Scientist: The target is peptide deformylase from Actinomycetota: MADVETHQESPQIEAAADARRRAALQAIRQWGDPVLKTRARDVTVFDQALREELDVMGQLMHDARGVGLAANQVGTLHRVLVYAVDGGEGPVRSLVNPEIEWRGDEVEVGQEGCLSLPGVGVDVERTVHLRVRAQDGFGESIVIEASGFEARIIQHEMDHLDGVLILDRAARDQRKQALRSLRAAIGDAA

The starting minibinder is: HNMTPAEKQFERYLRDSITIVEWFLRVLRSERQANQEQLEANKGGGDPEENRMIADAIARLSRQIRGFQRMLRGFQSALRAVQ

In silico complex, binder last:
């Protein structure tokens, strides 16, 4: 019968997974890198290289234990993002050239962190309901109606495509605290 | 020769890791090339501060590339050992 997955998770598998996580974390651009403040460009060619970029971004996001990732954060400056549905446990969705087509009136404040701002958590106000028009990796049109956490993730990642960080949306006190934390981390590296 | 399920899972992780690192090396090398071309285009002119910043970026990218090259060799060596 089975397919015995012997899962004691061998030491070799654990070491490889740890190395992949380290690679992913080193691949993600960190605060101070100008690429994070640069507007990403529209995708006009829907080829195998684009689909490879989307697949790798999904794997990097998963290995870094993130729930979303934008191309600016890996330095490719395309208007693409990936995120995990179902609160981070579901499949990866990819959006190419996303645009918010409609926003509801309801807003909600929630805490957000960022893989590019380690140790930072700030409160950010986001629209609760939105409709996003985008393309998939083959250029076919898709429409997503998103609410709650999914809408929050999409807005967060779309900000990255415009060079906007959660620090830019945080209240002054939280921004100052986050900047002190980030500067201290850089000083320790020096 | 027949691999156990655990060995097959490990091989897959290594292959995926190689793919990811190779992709990122392509990104870093492309960025470095663009900076090298900009610095060459500025030769004999350009803002000295801008040129210094470009040179610093090239140096930083080169260090990152070497680090990922070492990581890639590690994954490749581990993959050969599984077989």

All structures and binding outcomes here are computed predictions, and none is a measurement.

For the first trial, Y13E: keep or toss, binding-wise?

Colleague: Toss; predicted binding worsens. Binder Tyr13, on helix 1, rests against target Ile13 and Ala16, whereas the glutamate cannot be placed reliably. A charged group probably suits this nonpolar patch poorly. The starting design remains the baseline.

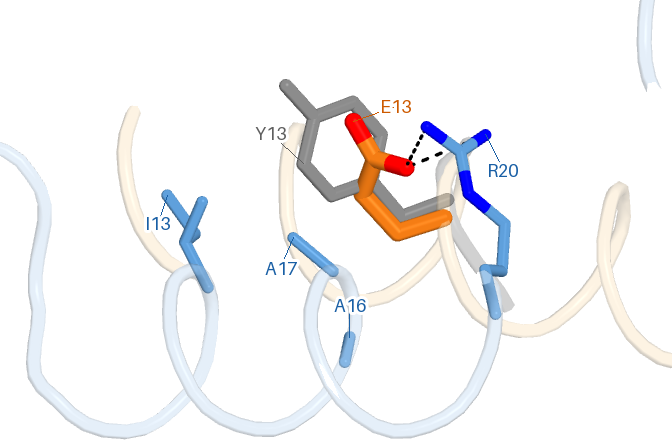
Y13E near target Ile13, Ala16, Ala17 and Arg20, with the old side chain gray, the new one orange and target residues blue. The close-ups each come from a single predicted structure, whose polar contacts are dashed; the discussion ignores those that don't recur across predictions.

Scientist: How does M71I change binding?

Colleague: It boosts predicted binding and becomes the baseline. Both side chains reach target Ala23 from helix 2, while binder Tyr13 trades target Ile13 for Ala17. The stiffer, branched isoleucine may seat the helices better, though the contacts alone don't settle why.

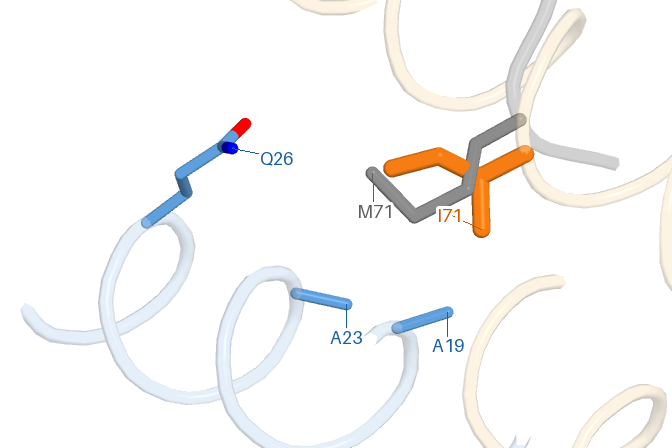
M71I beside target Ala19, Ala23 and Gln26.

Scientist: Would Y13L help or hurt the interaction?

Colleague: It is predicted to help, and is carried forward. Binder Leu13 keeps the tyrosine's contacts with target Ala16, Ala17 and Arg20 and also reaches target Ile13. A compact hydrocarbon seems to fit this helical surface better than either a large ring or a carboxylate.

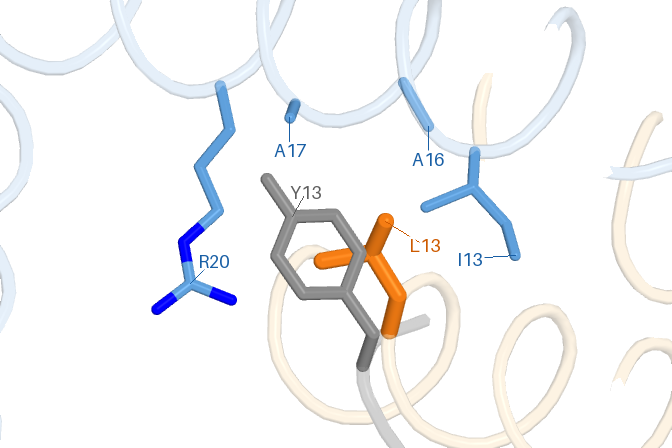
Y13L facing target Ile13, Ala16, Ala17 and Arg20.

Scientist: Keep or toss T4R?

Colleague: Either; modelled binding is about the same, so the baseline stays. Thr4, in a binder loop, only grazes target Glu9. Arginine could in principle pair with that acid, but it finds no lasting partner. A like-charge approach between binder Arg60 and target Arg29 also disappears, with no evident benefit.

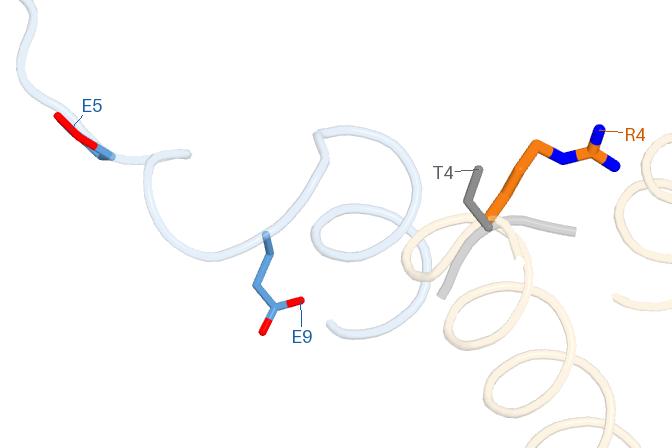
T4R with target Glu5 and Glu9.

Scientist: Briefly, what does F24I do to binding?

Colleague: It greatly boosts predicted binding and joins the baseline. Both residues sit on target Ala27 from helix 1. With isoleucine, binder Val27 also reaches target Gly75, although binder Glu31 comes near the similarly charged target Asp33. Removing the bulky ring plausibly lets this part of the helix settle more snugly.

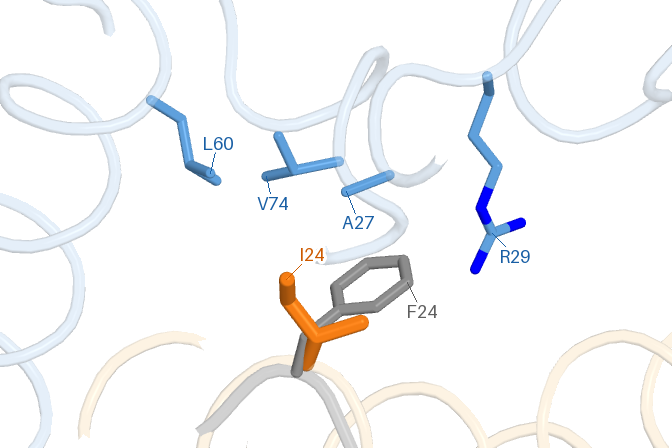
F24I among target Ala27, Arg29, Leu60 and Val74.

Scientist: Does V27L help or hurt?

Colleague: It hurts in the prediction, so valine stays. Binder Val27 lies against Gly75 and Thr76 in a target loop, and leucine retains only Thr76. The longer side chain may fit this close approach poorly, even though binder Glu31 is no longer near target Asp33.

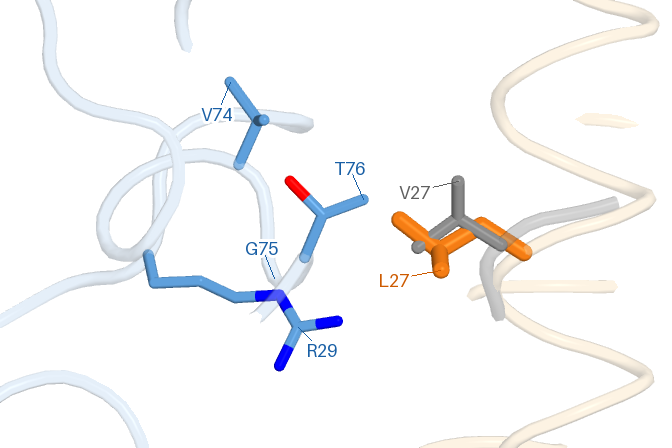
V27L beside target Arg29, Val74, Gly75 and Thr76.

Scientist: And V27F, keep or toss?

Colleague: Toss; computed binding worsens sharply. The ring still touches target Gly75 and Thr76, but binder Ile20 loses target Leu60, and binder Trp23 loses target Glu52. Binder Glu31 again leaves target Asp33. Together with the leucine trial, this suggests that extra bulk here pries helix 1 out of position.

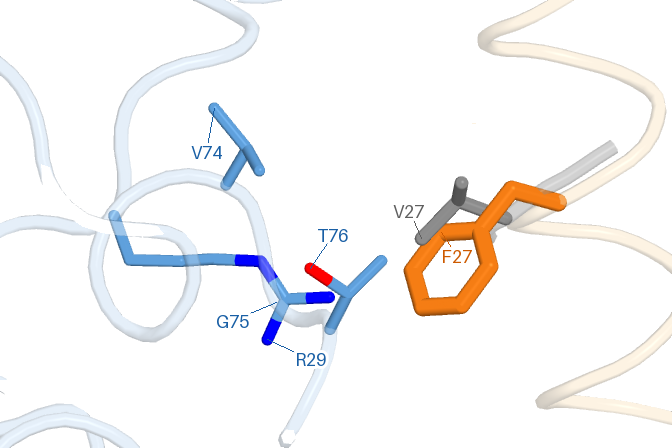
V27F beside target Arg29, Val74, Gly75 and Thr76.

Scientist: How do L13K, D16G and F75W together change binding?

Colleague: They severely erode predicted binding, and none is kept. Binder Lys13 replaces leucine's nonpolar contacts with a positive charge near target Arg20. Binder Gly16 gives up aspartate's faint contact with target Arg20 and Gln59, and glycine tends to loosen helices. On helix 2, binder Trp75 keeps target Ala19 but exchanges Arg20 for Ala23.

Meanwhile, binder Phe68 and Ile71 lose target Ala23, and binder Gln9 loses target Ile13. Repulsion, flexibility and crowding could all contribute, but this trial cannot separate them.

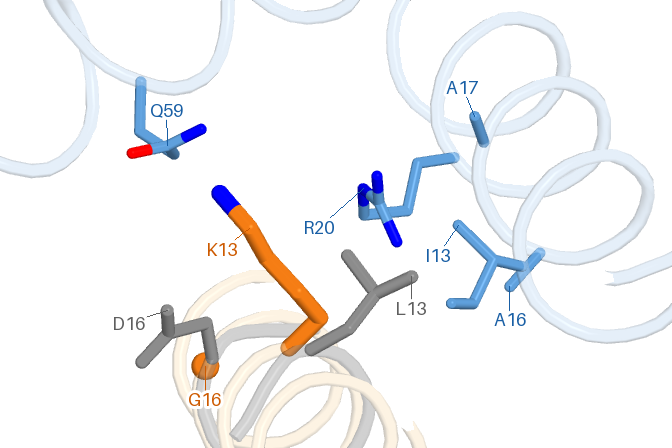
L13K and D16G with target Ile13, Ala16, Ala17, Arg20 and Gln59.

Scientist: Would R73E help or hurt?

Colleague: Neither, really, by prediction, and the baseline is unchanged. Neither side chain at this helix 2 position makes a consistent contact with the target, which probably explains why reversing the charge matters so little.

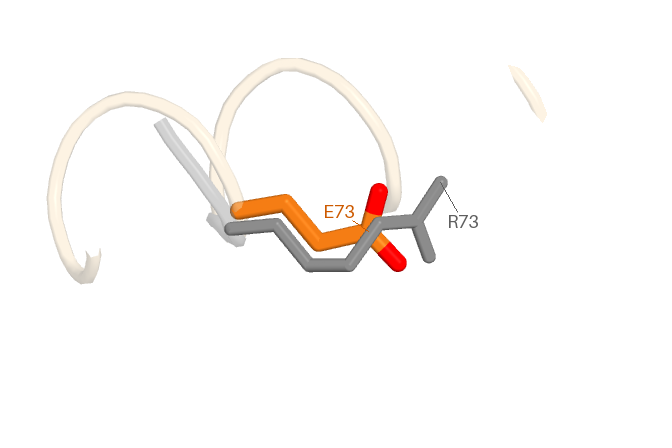
R73E, with no target residue near enough to be drawn.

Scientist: Is I24H one to keep or toss?

Colleague: Toss; binding is expected to worsen. Histidine still meets target Ala27, and binder Ile20 even gains target Val56, so the contacts don't explain the decline. Since phenylalanine also trails isoleucine, the site may prefer a branched aliphatic group to a ring, and histidine's polarity could add a burial cost.

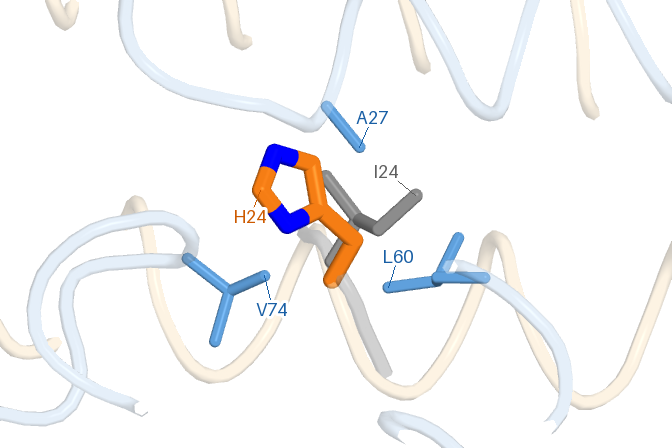
I24H near target Ala27, Leu60 and Val74.

Scientist: In short, what does D16E do to binding?

Colleague: It leaves modelled binding about as is, so the baseline holds. Binder Asp16 only brushes target Arg20 and Gln59, while the longer glutamate forms a salt bridge with that arginine. The attraction may be offset by the cost of shedding water and ordering flexible side chains.

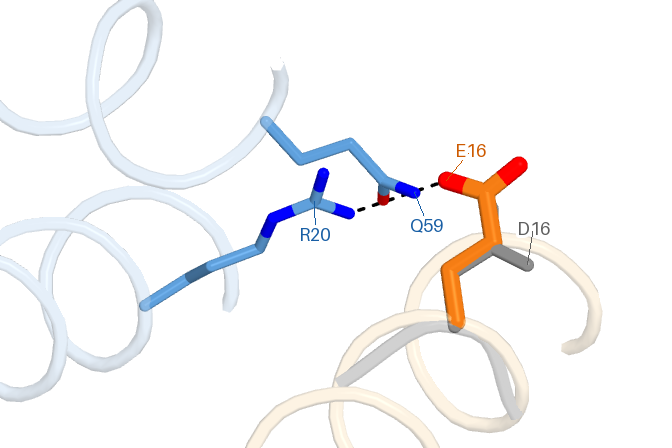
D16E with target Arg20 and Gln59.

Scientist: Would combining F10L, D16E and R60W help or hurt?

Colleague: Help, according to the prediction, and all three enter the baseline. Binder Leu10 keeps phenylalanine's contacts with target Gln12 and Ile13 but loses Ala16. Binder Glu16 bridges to target Arg20. On helix 2, Arg60 only skims target Asp33 and Pro34, whereas Trp60 lies against target Arg29, and an aromatic face can suit an arginine well.

Elsewhere, binder Leu13 loses target Ile13, and binder Glu31 is no longer near target Asp33. D16E is neutral alone, which hints that the other mutations matter, but neither is isolated.

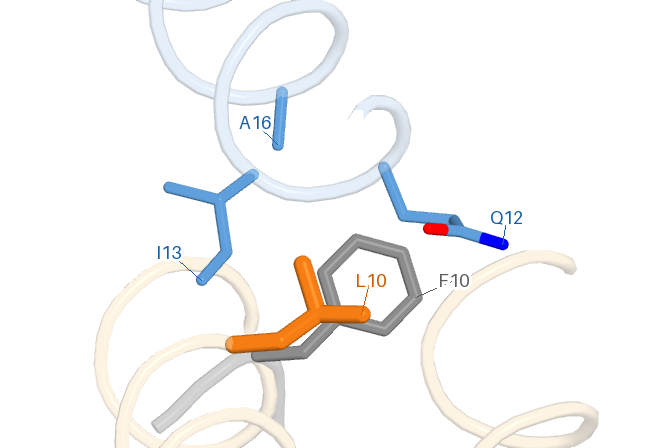
F10L beside target Gln12, Ile13 and Ala16.

Scientist: Q9Y: keep or toss?

Colleague: Either; predicted binding is essentially unaffected, and binder Gln9 stays. Tyrosine preserves the contact with target Ile13 and adds target His7, but farther along helix 1, binder Val27 loses target Gly75. The gain and loss may cancel.

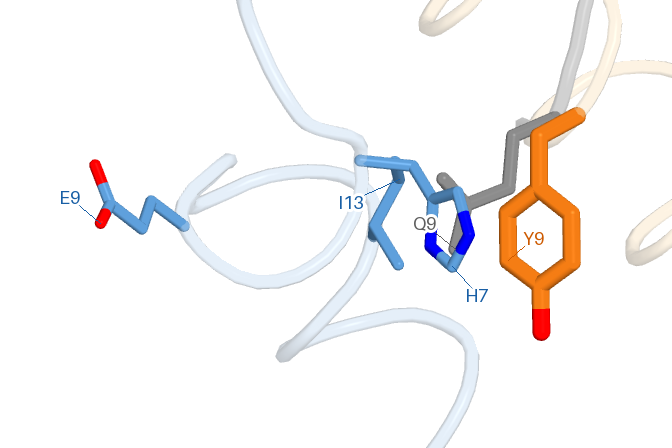
Q9Y near target His7, Glu9 and Ile13.

Scientist: How does I20H change binding?

Colleague: It leaves computed binding much as it is, and is not adopted. Binder Ile20 touches target Val56, Gln59 and Leu60, and histidine keeps all but Leu60. With a polar glutamine alongside, this site may accommodate a polar ring more readily than binder position 24 does.

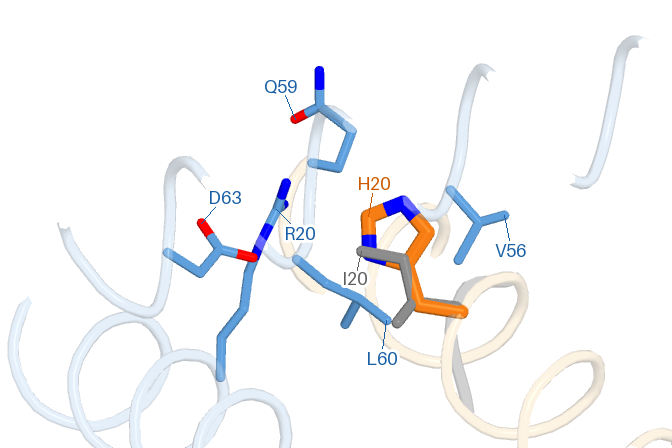
I20H among target Arg20, Val56, Gln59, Leu60 and Asp63.

Scientist: Does Q9M help or hurt?

Colleague: Neither, in the prediction, so glutamine remains. Methionine rests on target Ile13 just as glutamine does. With tyrosine also neutral, this spot near the start of helix 1 appears undemanding.

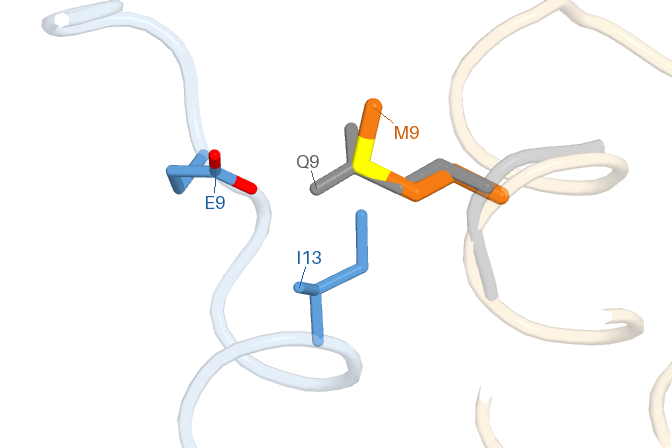
Q9M with target Glu9 and Ile13.

Scientist: Keep or toss Q64M?

Colleague: Either; expected binding hardly changes, and the baseline stands. Both side chains only just reach target Gln26 from helix 2, so the more hydrophobic one probably has little surface to bury.

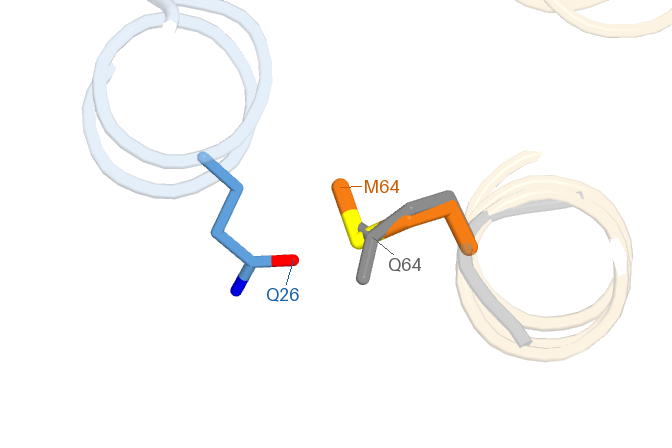
Q64M near target Gln26.

Scientist: Which design ranks best overall?

Colleague: The one carrying F10L, Y13L, D16E, F24I, R60W and M71I. It is predicted to bind far better than the start, with a confidently modelled interface. Its sequence is: HNMTPAEKQLERLLRESITIVEWILRVLRSERQANQEQLEANKGGGDPEENRMIADAIAWLSRQIRGFQRILRGFQSALRAVQ

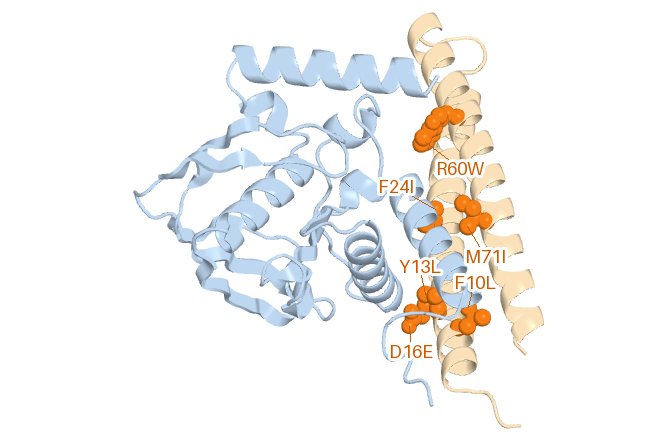
The whole final complex, with the target pale blue, the binder pale orange and side chains that differ from the start as orange spheres.

Scientist: So what does this target want from a binder?

Colleague: The predictions favor compact nonpolar side chains against its alanine-rich helix: binder Leu13 on target Ala16 and Ala17, binder Ile24 on target Ala27, and binder Ile71 on target Ala23. They also favor a small valine at binder position 27, against the target loop at Gly75 and Thr76. Binder Leu10, Glu16 and Trp60 are supported as a set.

Aromatics carry other parts of the modelled interface. Binder Trp23 spans target Glu52, Glu53, Val56, Val74 and Thr76, while binder Phe68 and Phe75 line the alanine-rich helix. Salt bridges join binder Glu16, Arg26 and Glu31 to target Arg20, Glu52 and Arg29, respectively. These trials don't establish that any of those contacts is essential. Binder positions 4, 9, 20, 64 and 73 tolerate the mutations tried.

The predictions argue against rings at binder position 24, extra bulk at 27, and glutamate at 13. Lysine at 13 and glycine at 16 are suspect too, though seen only in combination. Overall, they favor a close fit over sheer side-chain size.